Interviewer: The target is the molybdopterin synthase sulfur carrier subunit from Rhodothermales: MEGEERGGCWIGPAPDAFRGRPSSPFVQASPHVTVRVLLFDVLRREVGASEVTAEVPDGGTAGLLLDQLAEAHAPVARHRPVVRLAVNRRYVPAETPLADGDEVALITPVSGG

The starting binder is an antibody Fv: VH: QVQLVQSGAEVRKPGASTKVSCKASGYTFTYYSMHWVRQAPGQGLEWMGIINPRSGEATYAQKLQGRVTMTRDTSTSTVYMELSSLRSEDTAVYYCARELLAVVTPSPALNYWGQGTLVTVSS VL: QSVLTQPSSVSGTPGQRVTISCSGSSSNIGGNSVNWYQQLPGTAPKLLIYGNNNRPSGVPDRFSGSKSGTSASLAISGLQSEDEADYYCAAIDDSLDALVFGGGTKLTVL

Predicted starting complex, target first:
Amino acid sequence: MEGEERGGCWIGPAPDAFRGRPSSPFVQASPHVTVRVLLFDVLRREVGASEVTAEVPDGGTAGLLLDQLAEAHAPVARHRPVVRLAVNRRYVPAETPLADGDEVALITPVSGG
Amino acid sequence: QVQLVQSGAEVRKPGASTKVSCKASGYTFTYYSMHWVRQAPGQGLEWMGIINPRSGEATYAQKLQGRVTMTRDTSTSTVYMELSSLRSEDTAVYYCARELLAVVTPSPALNYWGQGTLVTVSS
Amino acid sequence: QSVLTQPSSVSGTPGQRVTISCSGSSSNIGGNSVNWYQQLPGTAPKLLIYGNNNRPSGVPDRFSGSKSGTSASLAISGLQSEDEADYYCAAIDDSLDALVFGGGTKLTVL
């Protein structure tokens, strides 16, 4: 939420993986939500993590998140044609809006592709 | 496919102004800040400023404060950089560059760059 | 003078590993992540490394980055002739409220 003493200035602690001064011009252009991205099978192995934290502009969709992750992580880009999206344990279409705290799973075929 | 296409090369006299455009496509324009970076011949990269395309607010490098203006037109997904009171040392290639998003890092990373616009300031 | 200090040039032969250093201060590298850019002659810069040590899609894994204290390093293993380029480090500087670049390092492949 906004800073308590400075009207519109953000003062609260940053998320674990994100740090920045409250009034920095380098804060993201749009308000954002934070999601947990769960990685399985080939994605987990090739990215080297079972989970990453991601930020998506407010109003952003599961499909937008996938596009952004593909820009940031080559394994996601490589497997993108076969990735299915699940939000909070339900398969969803790419147009599904994301909310703060959502779990977004990137699911690939069981055979390991 | 993300593209940043800039306006063509310009030749200006000292004291004039130049306005370079950067048209974005392939993504939601208002979600990503746009930076301007210039490079004088044979020199390194110099950050000029950043514009928030949603609000239109811009922040400029201290050295250029008062001579640079950054604006945008959301209907055409275009950002503009105008530099006034040109000097010979403003001769440079001017780049627009878009941030990489979705990863949480303190320093913005510029993953897509325009092709560059050469502005030559010559008497 | 650039806020971030890089050697003006480094060289290596094909197959070698080379490193490019970037030295800053507590107001930039000490508190903020470091990105690296490659610039081939006549082209726009290309992002190689973001967030100190991450590769975006399209960058070979022989490029790696690290940060310690107020310094950062780009390493290129298995050096190839097409790696001949200028390399720039970059970070936010909190006291300047600006994105700052190093002065650049010309890598020559012998």

Where do they meet?

Designer: The site spans helical residues around F26 and Q68 to A74, a strand from T53 to P57, and nearby loops. H: and L: mark the binder's heavy and light chains, each numbered sequentially, and unprefixed residues are the target's. Every structure and outcome here is computed, and none is measured. Each candidate is compared with the template, the best design so far.

Interviewer: The first candidate is H:A102G, in CDR-H3, where the alanine rests against Q68. What happens?

Designer: It is predicted to strengthen binding and becomes the template. The glycine's backbone hydrogen-bonds to Q68 and to the backbone of E55. Losing the methyl group probably lets the loop approach the strand closely enough to pair with it.

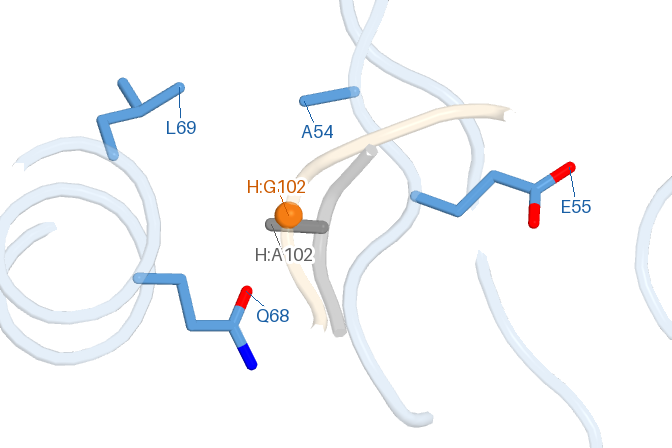
H:A102G near A54, E55, Q68 and L69, with the old side chain gray, the new one orange and target residues blue. In every panel, a dashed line is a polar contact in that particular model; the discussion ignores those that don't recur across predictions.

Interviewer: Next is H:G102A + H:P106R + L:D94N. The glycine makes those two bonds, while the other two residues have no steady contact.

Designer: The combination is predicted to weaken binding. The pose shifts, H:R106 meets W10, L:N94 meets R21, and H:A102 merely packs on Q68. Restoring alanine likely contributes, given the first candidate, but the other effects cannot be separated.

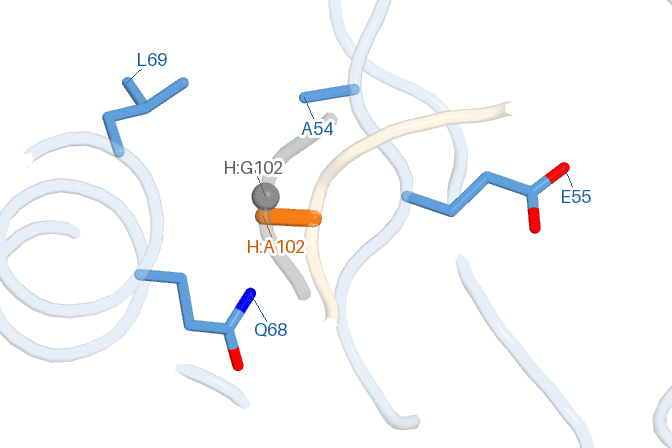
H:G102A beside A54, E55, Q68 and L69.

Interviewer: What about H:G102H, in place of the same hydrogen-bonding glycine?

Designer: Weaker binding is predicted. The binder moves, and histidine only grazes A54 and E55. H:I50 and H:N52 gain contacts, but these apparently cannot replace the backbone bonds.

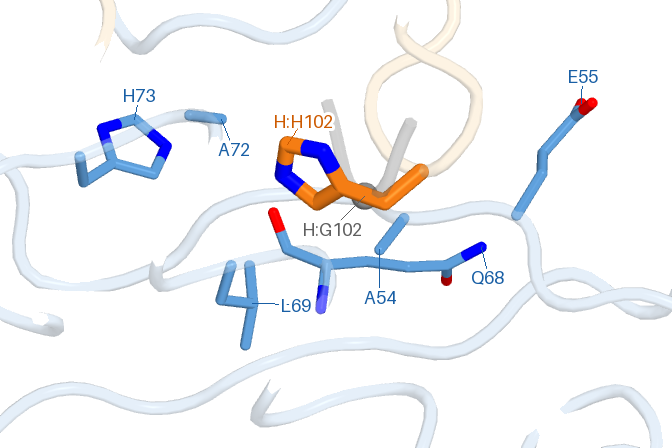
H:G102H with A54, E55, Q68, L69, A72 and H73.

Interviewer: And H:G102L, a hydrophobic side chain at that spot by E55 and Q68?

Designer: That is predicted to weaken binding greatly. In a shifted pose, leucine just brushes Q28 and A72, and contacts with F26, T53 and E71 disappear elsewhere. There seems to be no room for a side chain here, so glycine stays.

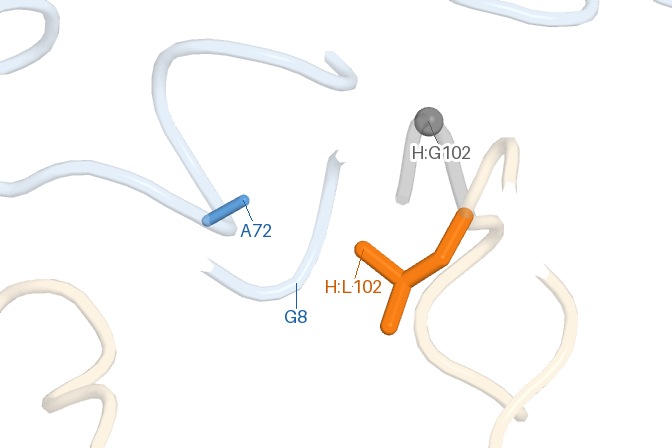
H:G102L near G8 and A72, with the old binder overlaid on the new pose.

Interviewer: In CDR-H2, H:N52 hydrogen-bonds to S30. How does H:N52S fare?

Designer: It is predicted to strengthen binding and is carried forward. Serine packs against Q28, as does H:I50, while H:P106 and L:N32 reach R21. The shorter side chain may let the surfaces settle closer together.

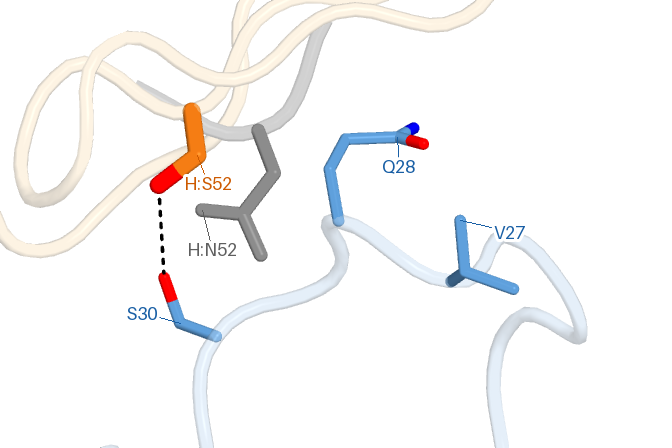
H:N52S alongside V27, Q28 and S30.

Interviewer: Now H:L101G + H:V104A, in CDR-H3. The leucine lies against P57 and Q68, the valine against P22, T53 and E55.

Designer: The prediction is stronger binding, and both substitutions enter the template. H:G101 barely reaches Q68 and A72, while H:A104 keeps T53 and E55. The pose adjusts, trading the new contacts with Q28 and R21 for H:Y32 on Q68, H:H35 on F26 and H:T59 on P25. A slimmer loop may seat better, though neither substitution can take the credit alone.

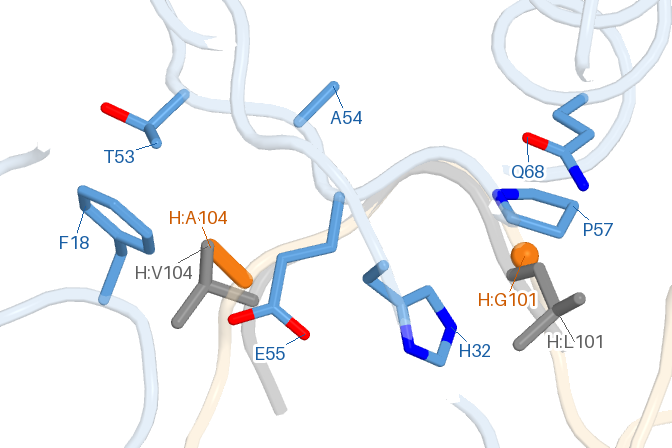
H:L101G + H:V104A among F18, H32, T53, A54, E55, P57 and Q68 of the target.

Interviewer: H:N111, near the end of CDR-H3, hardly touches E71. What does H:N111L do?

Designer: Predicted binding stays about the same, as the template does. Leucine packs on E71 and H:Y112 gains a hydrogen bond to it. Perhaps covering a charged group with a hydrophobic one offers little net gain.

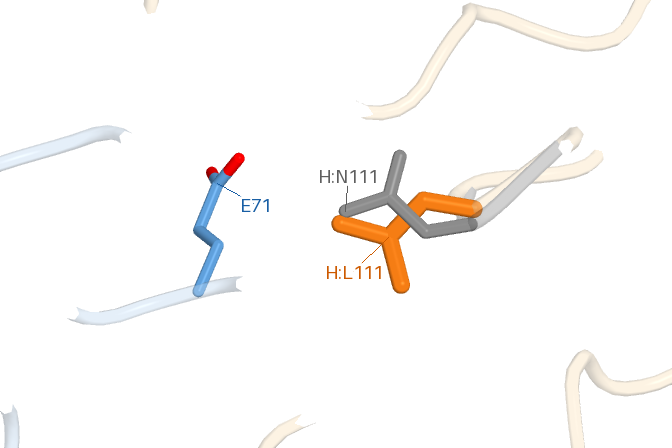
H:N111L next to E71.

Interviewer: Consider H:S52D + H:L100F. The serine now packs on A29 and bonds to its backbone, and the CDR-H3 leucine lies on E71 and A72.

Designer: Together they are predicted to weaken binding sharply. Aspartate bonds to S30 instead, and phenylalanine keeps the leucine's partners. The binder shifts, losing contacts with P25 and F26 and the backbone bond between H:V103 and E55. Either the added charge or the larger ring could be responsible.

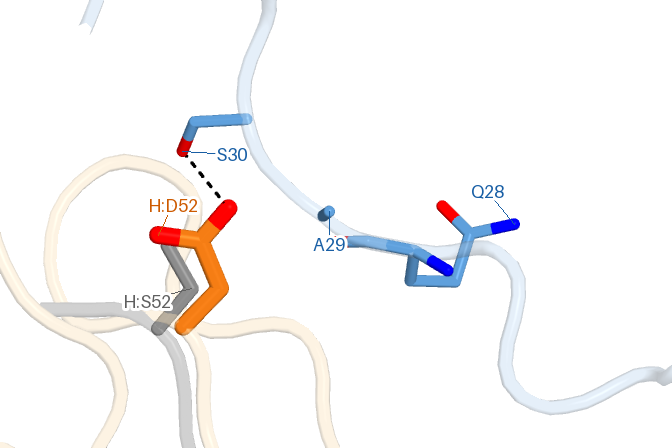
H:S52D with Q28, A29 and S30.

Interviewer: Then comes H:S33A + H:E99A + H:A109P. The CDR-H1 serine skims A29 and S30, and the two CDR-H3 residues lack steady contacts.

Designer: This set is predicted to strengthen binding, so it makes the new template. H:A33 packs on A29, while H:A99 and H:P109 still have no steady partner. H:Y32 packs on P57 instead of Q68, and L:D97 forms a salt bridge with R21, although H:R98 loses its bridge to E71. Better nonpolar packing or a stiffer loop could explain it, but the three are not tested separately.

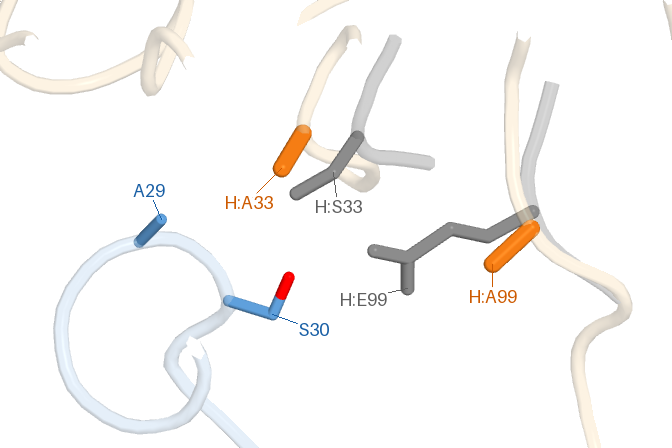
H:S33A + H:E99A, shown with A29 and S30.

Interviewer: Beside CDR-L2, L:P56 lightly touches E71 and A72. What follows from L:P56I?

Designer: It is predicted to weaken binding. Isoleucine finds no steady contact, L:S57 loses its bond to the H73 backbone, and H:V103 loses its bond to E55. Proline's rigidity may hold the neighboring serine in place.

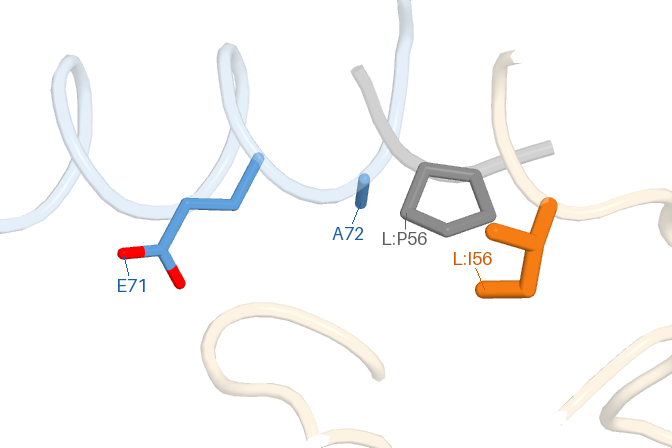
L:P56I near E71 and A72.

Interviewer: H:R98, at the base of CDR-H3, now has no steady target contact. What about H:R98V?

Designer: Much weaker binding is predicted. Valine makes no contact either, but the pose changes, H:L100 leaves E71 and A72, and H:S52 loses its bond to A29. Direct contacts at this position don't explain that; the arginine may support the loop's shape.

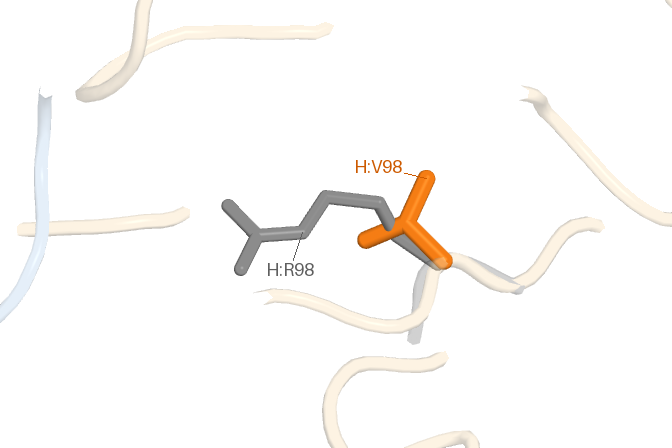
H:R98V, with the old binder overlaid on the new pose and no target residue close enough to draw.

Interviewer: Take H:S52N + H:G101Y + H:P108A. The serine bonds to A29, the glycine grazes Q68 and A72, and the CDR-H3 proline packs on F26.

Designer: These are predicted to weaken binding severely. The modelled placement is too uncertain for new contacts to be read. Crowding at H:52 or H:101 would fit the earlier candidates, but losing the proline could matter too.

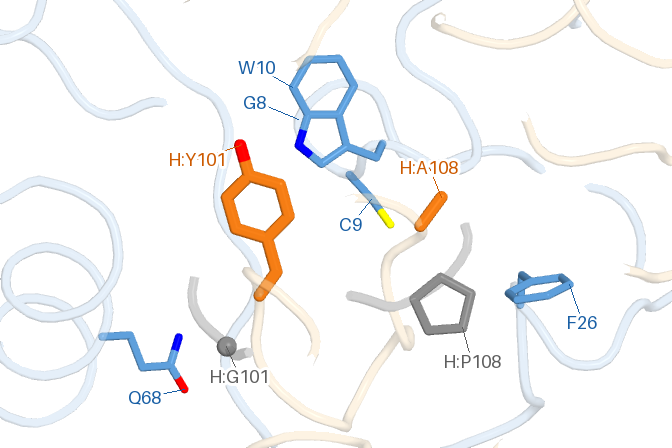
H:G101Y + H:P108A, drawn with G8, C9, W10, F26 and Q68.

Interviewer: In CDR-L3, L:A98 only just reaches F26. What does L:A98L change?

Designer: Predicted binding is essentially unchanged, and the alanine stays. Leucine touches F26 just as faintly, so its extra bulk probably points away from the ring.

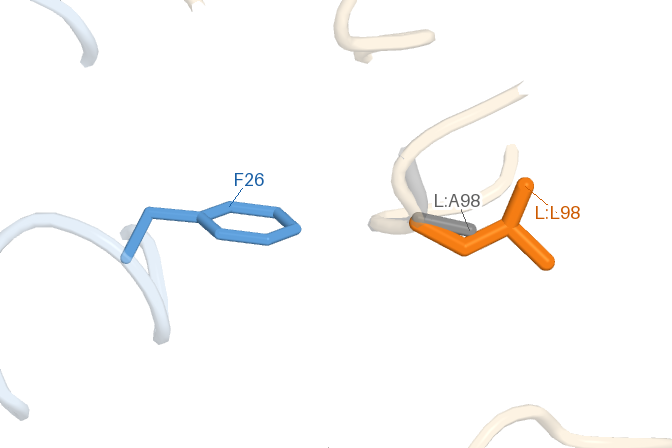
L:A98L beside F26.

Interviewer: And H:I50Q, where the CDR-H2 isoleucine sits against F26 and A29?

Designer: The substitution is predicted to weaken binding. Glutamine packs on F26 and V27 and bonds to the F26 backbone, and H:R98 regains E71. However, H:H35 loses F26, H:Y32 loses P57, and H:Y31 loses its bond to G59. This nonpolar patch seems better served by isoleucine's shape than by an added hydrogen bond.

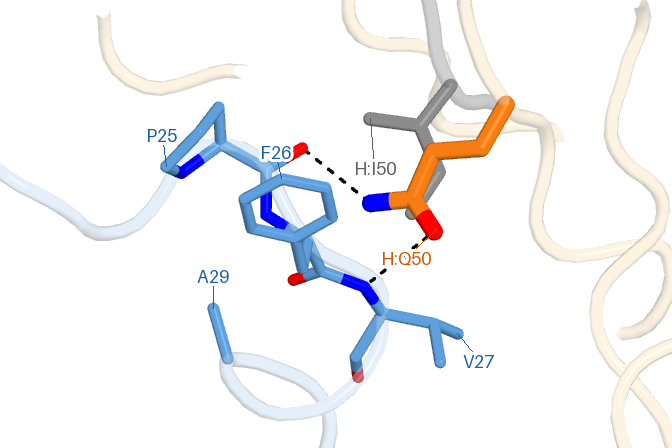
H:I50Q with P25, F26, V27 and A29.

Interviewer: How about H:Y31W + H:I50V? The CDR-H1 tyrosine packs on P57 and L64 and bonds to the G59 backbone, while the isoleucine covers F26 and A29.

Designer: Binding is predicted to weaken. Tryptophan keeps the packing but not the bond, and valine reaches only F26. As the pose shifts, H:A33 and H:S52 stop packing on A29, and H:T59 leaves P25. The missing hydroxyl and the shorter side chain are both plausible causes.

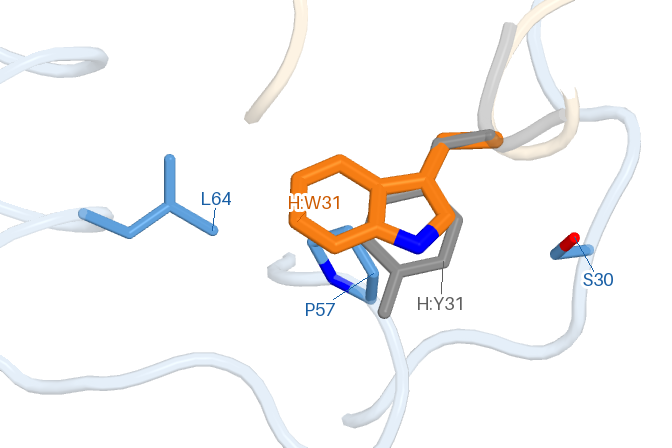
H:Y31W near S30, P57 and L64, with the old binder overlaid on the new pose.

Interviewer: In CDR-L3, there is L:I92N + L:D94N + L:A98Q. The isoleucine packs on F26, the aspartate forms a salt bridge with R21, and the alanine skims F26.

Designer: A large weakening of binding is predicted. L:N92 and L:Q98 still touch F26 much as before, but the binder moves, both salt bridges to R21 vanish, and H:V103 loses its bond to E55. Removing a charge and putting polar groups by an aromatic ring may both cost something.

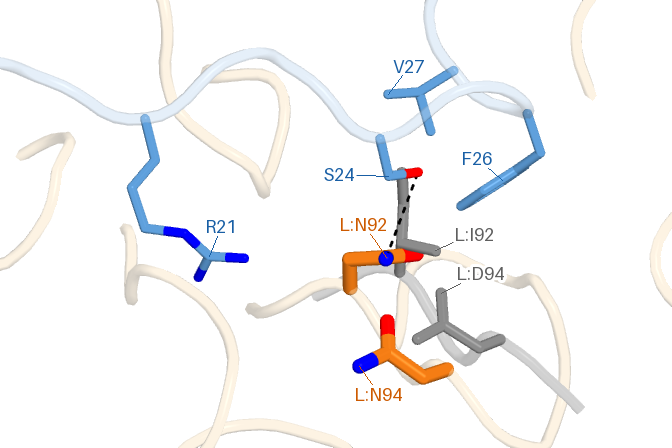
L:I92N + L:D94N with R21, S24, F26 and V27.

Interviewer: H:A104 lies along T53, A54 and E55. What comes of H:A104N?

Designer: It is predicted to leave binding about where it is, so the template stands. Asparagine packs on T53 and E55 without adding a hydrogen bond, which suggests this position tolerates a modestly larger side chain.

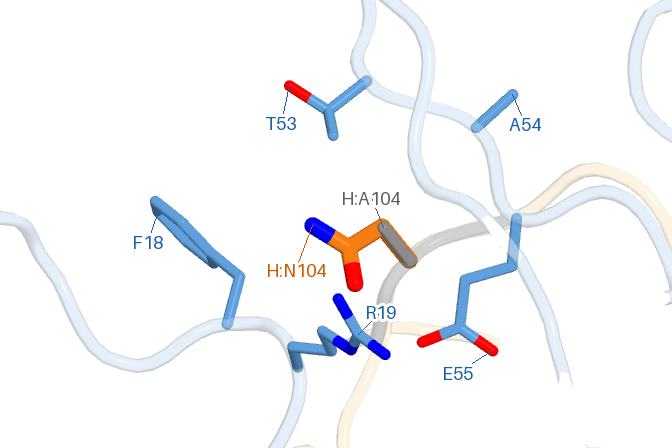
H:A104N among F18, R19, T53, A54 and E55.

Interviewer: Which design comes out best overall?

Designer: The one carrying H:S33A + H:N52S + H:E99A + H:L101G + H:A102G + H:V104A + H:A109P, with the light chain unchanged. Its interface is modelled with confidence, and it is predicted to bind far more strongly than the starting design.

Its sequence is: VH: QVQLVQSGAEVRKPGASTKVSCKASGYTFTYYAMHWVRQAPGQGLEWMGIISPRSGEATYAQKLQGRVTMTRDTSTSTVYMELSSLRSEDTAVYYCARALGGVATPSPPLNYWGQGTLVTVSS VL: QSVLTQPSSVSGTPGQRVTISCSGSSSNIGGNSVNWYQQLPGTAPKLLIYGNNNRPSGVPDRFSGSKSGTSASLAISGLQSEDEADYYCAAIDDSLDALVFGGGTKLTVL

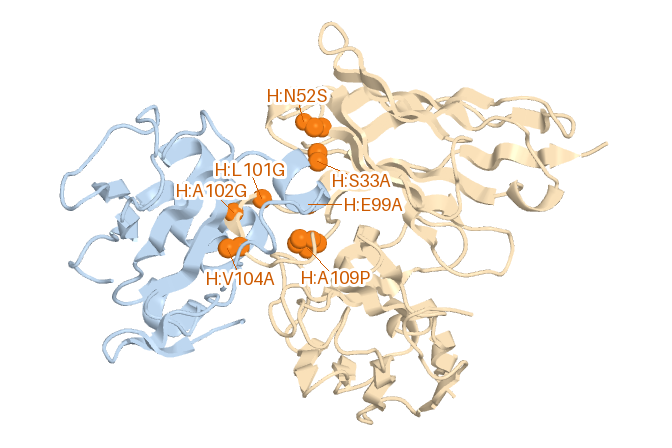
The whole final complex, with the target pale blue, the binder pale orange and side chains that differ from the start as orange spheres.

Interviewer: So what does this target want from a binder?

Designer: The predictions favor a slim CDR-H3 whose backbone pairs with E55 through H:G102 and H:V103. Glycine is clearly preferred at H:102, and the best design also has small residues at H:101 and H:104. F26 is surrounded by largely nonpolar packing from H:H35, H:W47, H:I50, H:P108, L:I92 and L:L99, while A29 suits the small H:A33 and H:S52.

Around that core, the favored design has H:Y31 and H:Y32 against P57, H:L100 on E71 and A72, L:S57 bonding to the backbone from A70 to A74, and the acidic L:D94 and L:D97 facing R21. The predictions argue against any side chain at H:102, polar replacements for the isoleucines around F26, and casually replacing H:R98 or L:P56, which seem to matter despite barely meeting the target.